# Reshaping a nanobody against ferritin

Our target was a ferritin from an unclassified Candidatus Omnitrophota bacterium.

Target sequence: MLSKKIEKALNVQITSENSSAHYYLAMASWCDVNGLPGAARFLYSHAEQERTHMTKLFHYINGTGGHAVVNSFKAPPAIFKSIEQIFKLVYENEKEITGQINDLVDLCLSEKDHSTFNFLQWYVAEQHEEEKLFRDVLDLIKRTGTDGRGLYFIDKEIGSLSSKVATA

Starting nanobody, numbered sequentially along the chain: EVQLVESGGGLVQTGGSLRLSCTASGSSIVLFDPGWYRQVPGTQYELVAGIDFLGDIKYEDSVKGRFTISRDNAKNTLYLQMNSLKPEDTGMYYCAGSRMGRDDDSWGQGTQVTVSS

This is the structural model for those sequences.
């Protein structure tokens, strides 16, 4: 059975995952209408992955004697500065999520909740891969540059990336 | 949790300069629309200077040309360079902002700026 403290913290995490899914969807939409179809395809797919991260957490809470709650969050921005800004924001957002997951793990250990600790290891591994992926994308953008042919190449390379899909 | 810690306030004479710093922890400042606010005694907070996530800067009219907001994303820090200070700039200065995609605001504890005649 989940403690009230851990149940509350997991529900905050649901909101973070849900917010991230919508954030990446807004970025995908902006890329789509701004001539960046490769980045758009990748970000649409990644938005769906974040939604899966949210529902996985939702089911765990409800299956462990808690009550998963859908909370509000602010609408994401509709306008972005560039593909470089978008992926900087994605990377920073994923690092924040990593920190949140690490804090949940520490809470589980201090509360001796080994079941929830074990459940969260999937998220720990996922965040490691997410951070590497987006760090590599940022390195690609920085190395190539975003003018003329560089922007075209970056968009094609990003569009060819396979998102690592969490098992359903 | 997000924490904002201000520093750099103090006592300065008219015409002097101060540089305020605000360091964030628990989140990256690039995910915020941060700003500097000051409290007019007995009233509400007013925005002094803000920088949004697109990099667009807004200044309160009375500080334009004298104050400069900037940020250093690598240090997760927001700055306010205050030049040509006037006695009416006296007040408590707060670093604050809301995280994009969230319904909550974060506020620092404030730093006092006092400008003597």
């Amino acid at each position: 059975m989940l403690s009230k403290k851990i149940e509350k913290a997991l529900n905050v995490q649901i909101t973070s995952e849900n917010s991230s899914a919508h954030y990446y969807l807004a970025m995908a939409s902006w890329c789509d209408v701004n001539g960046l179809p490769g980045a758009a395809r990748f970000l649409y797919s990644h938005a769906e992955q974040e939604r899966t991260h949210m529902t996985k957490l939702f089911h765990y809470i409800n299956g462990t004697g808690g009550h998963a709650v859908v909370n509000s969050f602010k609408a994401p921005p509709a306008i972005f500065k560039s593909i470089e800004q978008i992926f900087k924001l994605v990377y920073e957002n994923e690092k924040e999520i990593t920190g949140q997951i690490n804090d949940l793990v520490d809470l589980c250990l201090s509360e001796k909740d080994h079941s929830t600790f074990n459940f969260l290891q999937w998220y720990v591994a996922e965040q490691h891969e997410e951070e590497k992926l987006f760090r590599d994308v940022l390195d690609l953008i920085k190395r190539t540059g975003t003018d003329g042919r560089g922007l075209y190449f970056i968009d094609k390379e990003i569009g060819s990336l396979s998102s690592k899909v969490a098992t359903a | 949790e997000v924490q904002l810690v201000e520093s750099g306030g103090g006592l300065v004479q008219t015409g002097g300069s101060l540089r305020l710093s605000c360091t964030a922890s628990g989140s990256s400042i690039v995910l915020f629309d941060p700003g500097w606010y000051r409290q007019v005694p007995g009233t509400q907070y007013e925005l002094v200077a803000g920088i949004d996530f697109l990099g667009d800067i807004k200044y309160e009219d009375s500080v334009k040309g004298r104050f400069t907001i900037s940020r250093d994303n690598a240090k997760n820090t927001l700055y306010l360079q205050m030049n040509s200070l006037k006695p009416e700039d006296t007040g408590m200065y707060y670093c604050a902002g809301s995280r994009m995609g969230r319904d909550d605001d974060s506020w620092g504890q404030g730093t006092q700026v006092t400008v003597s005649s």

Every structure and binding effect you will meet here was predicted by computation, not measured.

## 1. Arg102Tyr

Following Arg102Tyr, the predicted complex was less stable than with our baseline, the best design so far. In the binder's CDR3 loop, Arg102 had formed a salt bridge with Glu96 on a target helix. Tyrosine lacks that positive charge, which may explain why the variant could not be placed reliably.

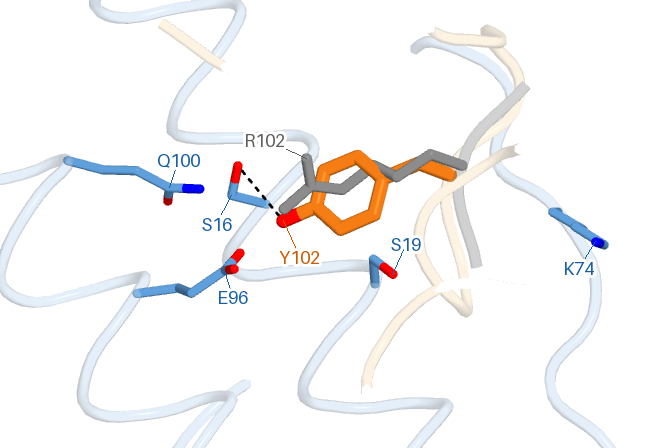
Arg102Tyr near Ser16, Ser19, Lys74, Glu96 and Gln100, with the old side chain gray, the new one orange and target residues blue. Here and below, any dashes link polar atoms that lie close in one sampled model; the description keeps to bonds found in a majority of the models.

## 2. Asp103His

Next door, Asp103His reduced predicted binding. The aspartate had hydrogen-bonded to Ser72 and rested against Phe73, both in a target loop. With histidine the pose became uncertain; perhaps the ring fitted poorly where a compact acid had sat.

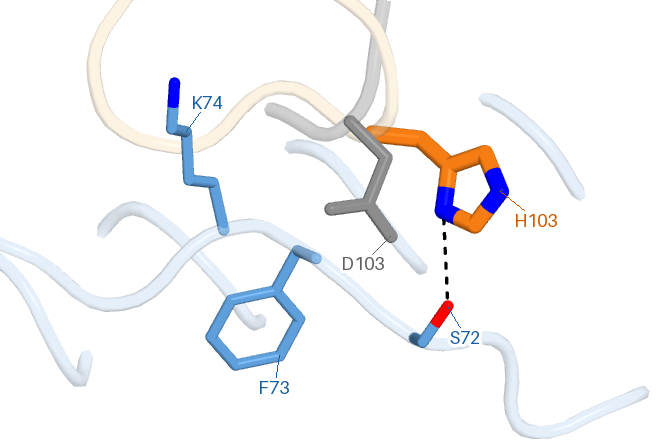
Asp103His beside target Ser72, Phe73 and Lys74.

## 3. Ser98Glu

Given Ser98Glu, the variant was expected to surpass the baseline. Serine in CDR3 had hydrogen-bonded to target Lys74. Glutamate, longer and negatively charged, lay against that lysine and formed a salt bridge, plausibly driving the gain.

Notice that other contacts shifted too. The binder's Asp105 also paired with Lys74, and its Val30 and Phe53 settled against target Leu89, while its Ser28 lost a hydrogen bond to target Glu92. This became our baseline.

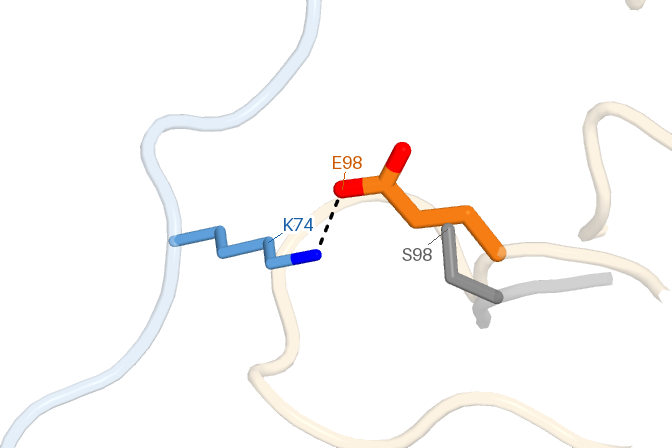
Ser98Glu beside target Lys74.

## 4. Arg102Tyr with Glu98 in place

Following Arg102Tyr on this baseline, the modelled complex was far less stable. Here the arginine had touched target Ser16 as well as pairing with Glu96. Tyrosine again left no dependable pose, so Glu98 apparently could not compensate.

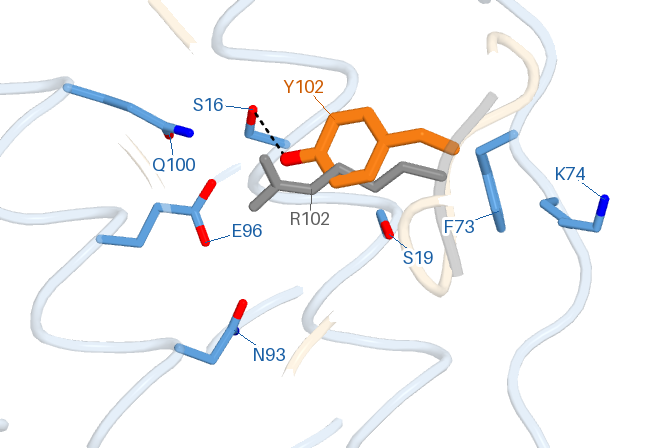
Arg102Tyr among target residues including Ser16, Ser19 and Glu96.

## 5. Asp105Tyr

Asp105Tyr did essentially nothing to predicted binding, and we kept the baseline. This CDR3 position gave up its salt bridge to target Lys74 and made no lasting contact in return. Meanwhile, binder Arg102 gained a hydrogen bond to target Ser19, and binder Asp103 leaned on Lys74 but lost its bond to Ser72. With Glu98 available to the lysine, Asp105 was probably dispensable.

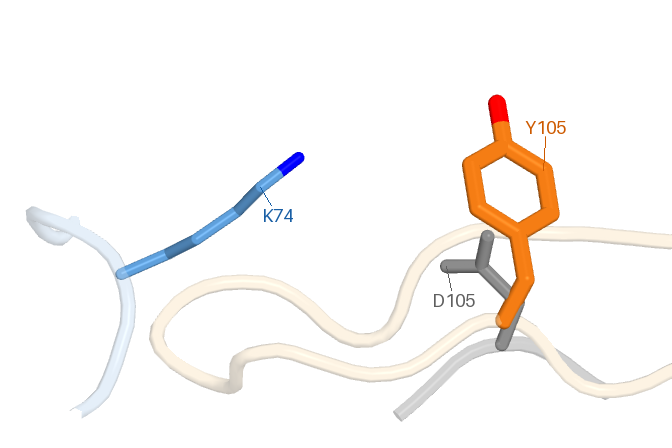
Asp105Tyr near target Lys74.

## 6. Ser28Glu

Given Ser28Glu, the variant was expected to fall far short of the baseline. This CDR1 serine had sat against target Glu92, and its replacement left the binding geometry unresolved. Think about the charges: one glutamate brought up against another would probably be repelled.

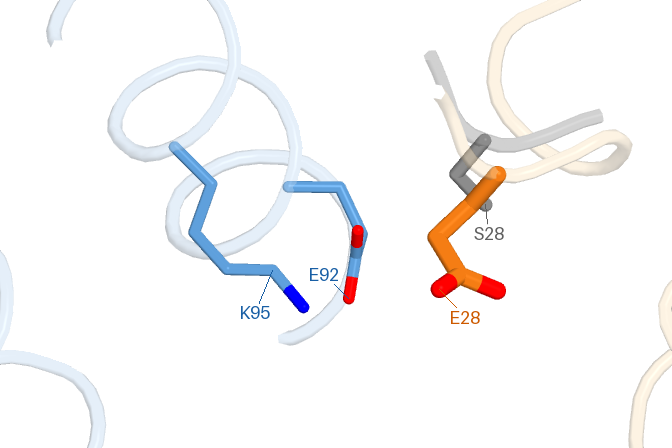
Ser28Glu near target Glu92 and Lys95.

## 7. Gly101Thr

Following Gly101Thr, the predicted complex was about equally stable. The CDR3 glycine had hydrogen-bonded through its backbone to target Ser19; threonine instead nestled against Tyr23 and Pro76. Elsewhere, binder Ser27 stopped packing against target Glu96, and binder Arg99 lost its hydrogen bond to target Asn93. Gains and losses seemed to cancel, and glycine stayed.

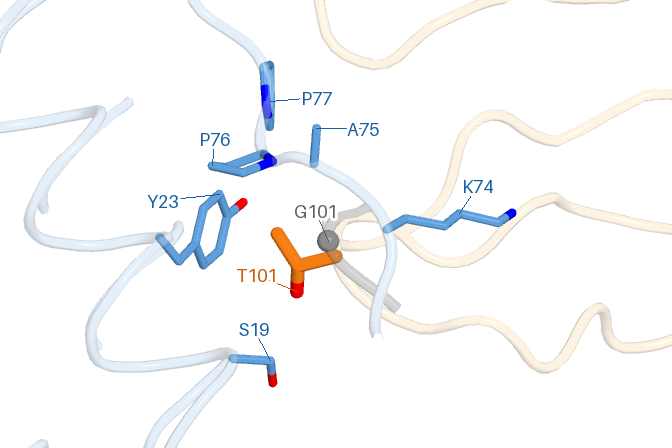
Gly101Thr among target residues including Ser19, Tyr23 and Pro76.

## 8. Arg102Leu

Arg102Leu sharply reduced predicted binding. Where arginine had reached target Ser16 and Glu96, leucine gave no trustworthy arrangement. A hydrocarbon side chain might mimic arginine's stem, but it offers nothing to an acidic partner.

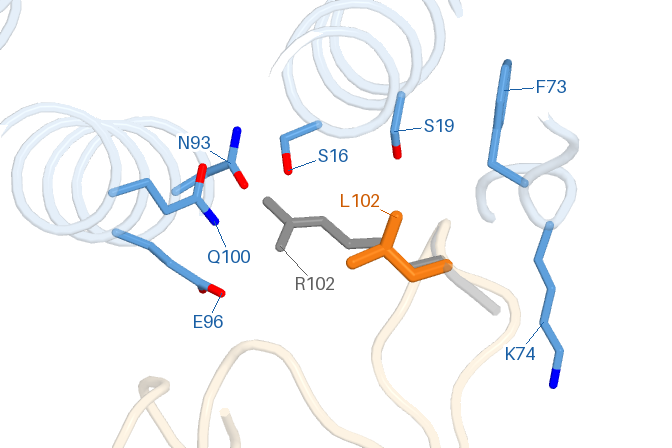
Arg102Leu among target residues including Ser16 and Glu96.

## 9. Leu31Glu

Given Leu31Glu, the variant was expected to bind far less well than the baseline. Leu31, in CDR1, had lain across Glu92, Asn93 and Glu96 on the target's helix. With glutamate, the placement was in doubt. The change probably sacrificed snug packing while pushing negative charge into an acidic patch.

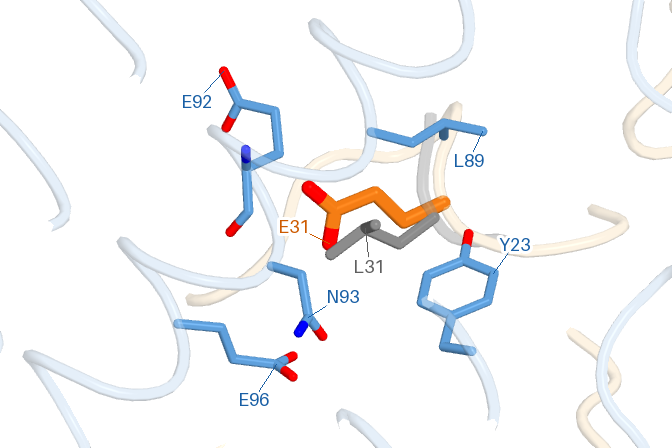
Leu31Glu, laid onto the baseline's pose, near target residues including Glu92, Asn93 and Glu96.

## 10. Asp103Thr

Following Asp103Thr, the computed complex was much less stable. Aspartate had touched target Phe73 and hydrogen-bonded to Ser72 and the backbone of Lys74. Threonine merely grazed Asn71 and Ser72. Taken with the histidine result, this suggested that the loop needed aspartate's particular shape and charge, beyond simple polarity.

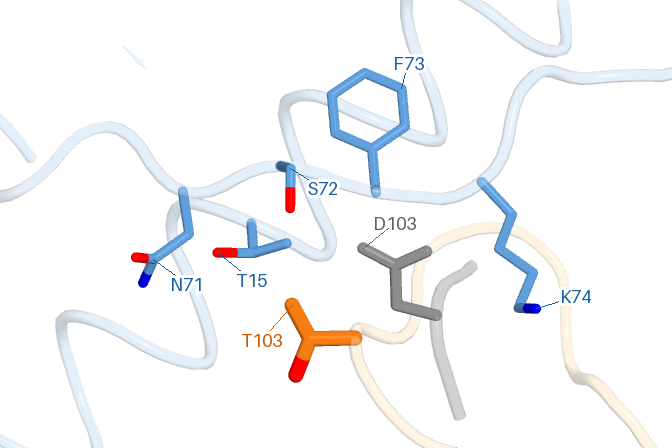
Asp103Thr near target residues including Asn71, Ser72, Phe73 and Lys74.

## 11. Leu54Gly

Leu54Gly greatly weakened predicted binding. This CDR2 leucine had covered Ile79, Phe80 and Lys81 in the target's loop, and without it no convincing pose emerged. Glycine presumably removed a hydrophobic anchor, and may also have loosened CDR2.

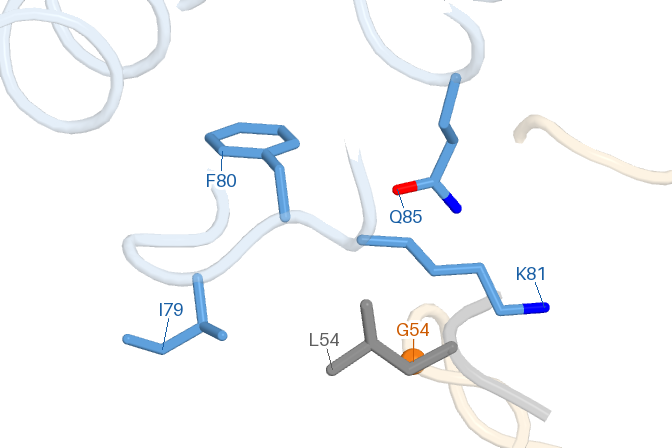
Leu54Gly, laid onto the baseline's pose, near target Ile79, Phe80, Lys81 and Gln85.

## 12. Ser27Tyr

Given Ser27Tyr, the variant was expected to trail the baseline by a wide margin. Serine, in CDR1, had both touched and hydrogen-bonded to target Glu96; tyrosine left the docking uncertain. Both carry a hydroxyl, but a rigid ring may have held it in the wrong place.

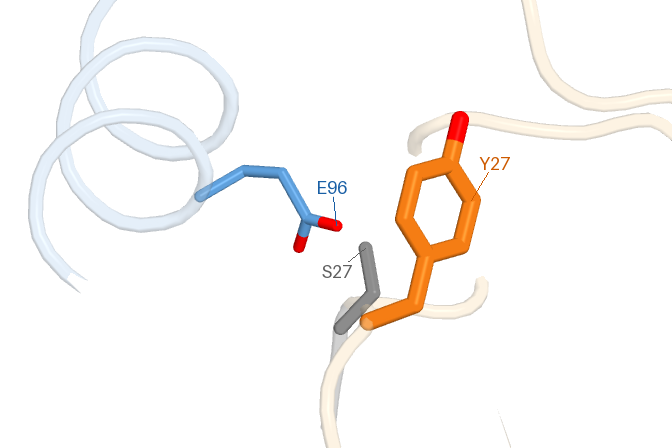
Ser27Tyr beside target Glu96.

## 13. Leu31Tyr

Following Leu31Tyr, the predicted complex was far less stable. Leucine's fit against target Glu92, Asn93 and Glu96 gave way to an unreliable pose. Tyrosine added no charge, so repulsion could not explain both substitutions here. Leucine's size and nonpolar shape probably mattered.

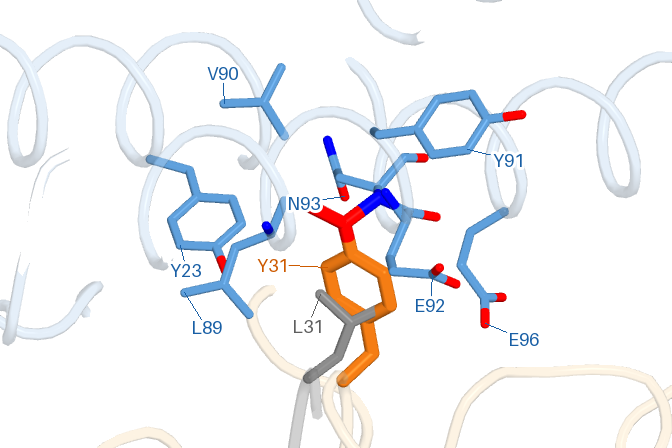
Leu31Tyr among target residues including Leu89, Glu92, Asn93 and Glu96.

## 14. Arg102Gly

Arg102Gly cut predicted binding severely. The side chain that had met target Ser16 and Glu96 was gone, and the nanobody found no clear position. Aromatic, aliphatic and minimal replacements had now all lost ground, pointing to what each lacked: a long reach ending in positive charge.

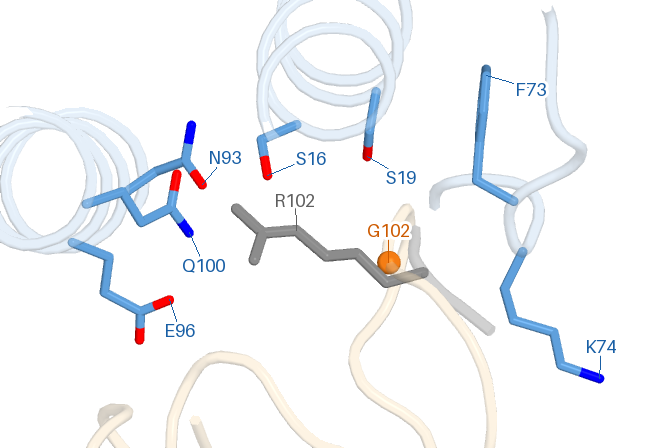
Arg102Gly among target residues including Ser16 and Glu96.

## 15. Ser27Arg

Given Ser27Arg, the variant was expected to roughly equal the baseline. A salt bridge replaced serine's hydrogen bond and packing with target Glu96, and binder Asp103 picked up contact with target Lys74. So a large side chain could fit here, perhaps because it was flexible and positive. With the binder's Arg99 and Arg102 also placed to pair with Glu96, more charge may have added little. Serine stayed.

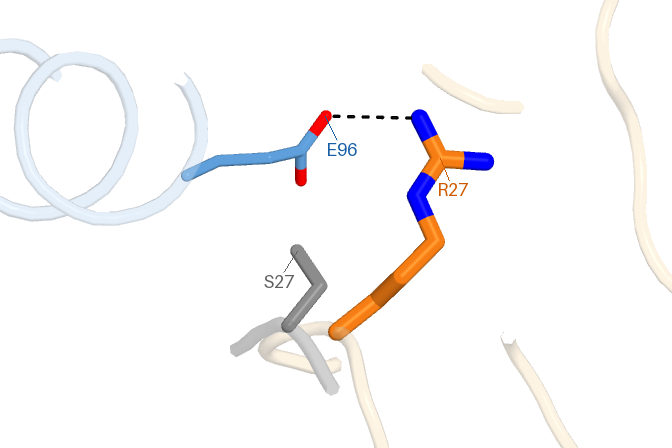
Ser27Arg beside target Glu96.

## 16. Gly55Asp

Following Gly55Asp, the predicted complex was more stable. This CDR2 glycine had made no persistent contact with the target. Aspartate formed a salt bridge with target Lys81, apparently adding an attraction right beside the hydrophobic patch under binder Leu54. We carried the change forward.

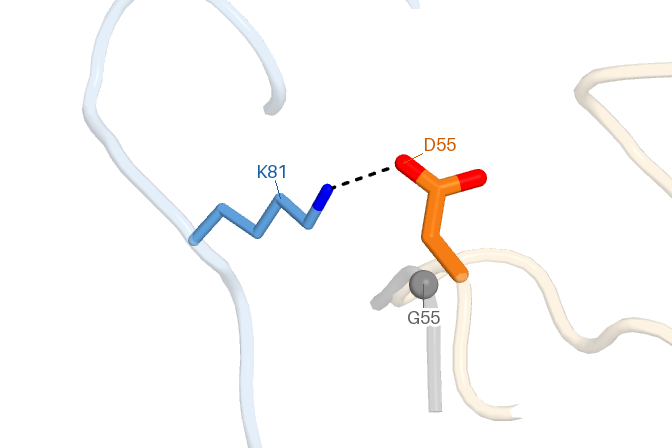
Gly55Asp beside target Lys81.

## What this ferritin asked of a binder

The best design was Ser98Glu + Gly55Asp. It was predicted to bind far better than the starting nanobody, with moderate confidence in its interface.

Final sequence: EVQLVESGGGLVQTGGSLRLSCTASGSSIVLFDPGWYRQVPGTQYELVAGIDFLDDIKYEDSVKGRFTISRDNAKNTLYLQMNSLKPEDTGMYYCAGERMGRDDDSWGQGTQVTVSS

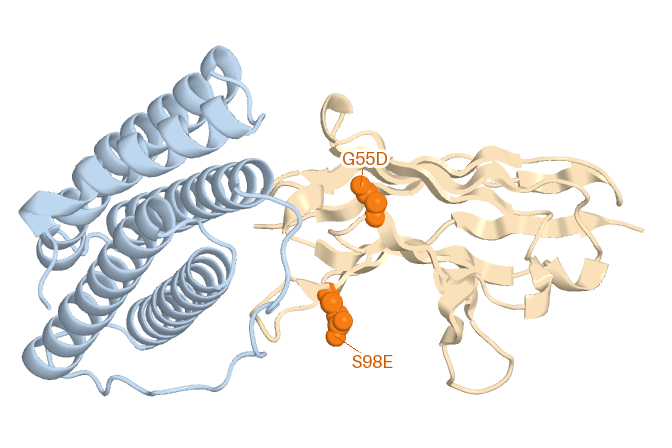
The final complex, with the target pale blue, the binder pale orange and side chains differing from the start as orange spheres.

So what should you take away? The predictions favored acidic side chains facing the target's loop lysines: Glu98 for Lys74 and Asp55 for Lys81. They also favored keeping the binder's Asp103 against that loop and Arg102 opposite the helix's Glu96.

For packing, they favored leucine at binder position 31, against the helix, and at 54, against target Phe80 and Lys81. The binder's Val30, Phe53 and Arg99 also carried modelled contacts, but were never varied. Positions 101 and 105 tolerated the substitutions tried, and 27 accepted serine or arginine.

The predictions argued against acids at binder positions 28 and 31, facing the target's glutamates, against tyrosine at 27 or 31, and against stripping away Leu54's side chain or Arg102's charge. Here they rewarded keeping the close fits intact and giving the target's lysines an acidic partner.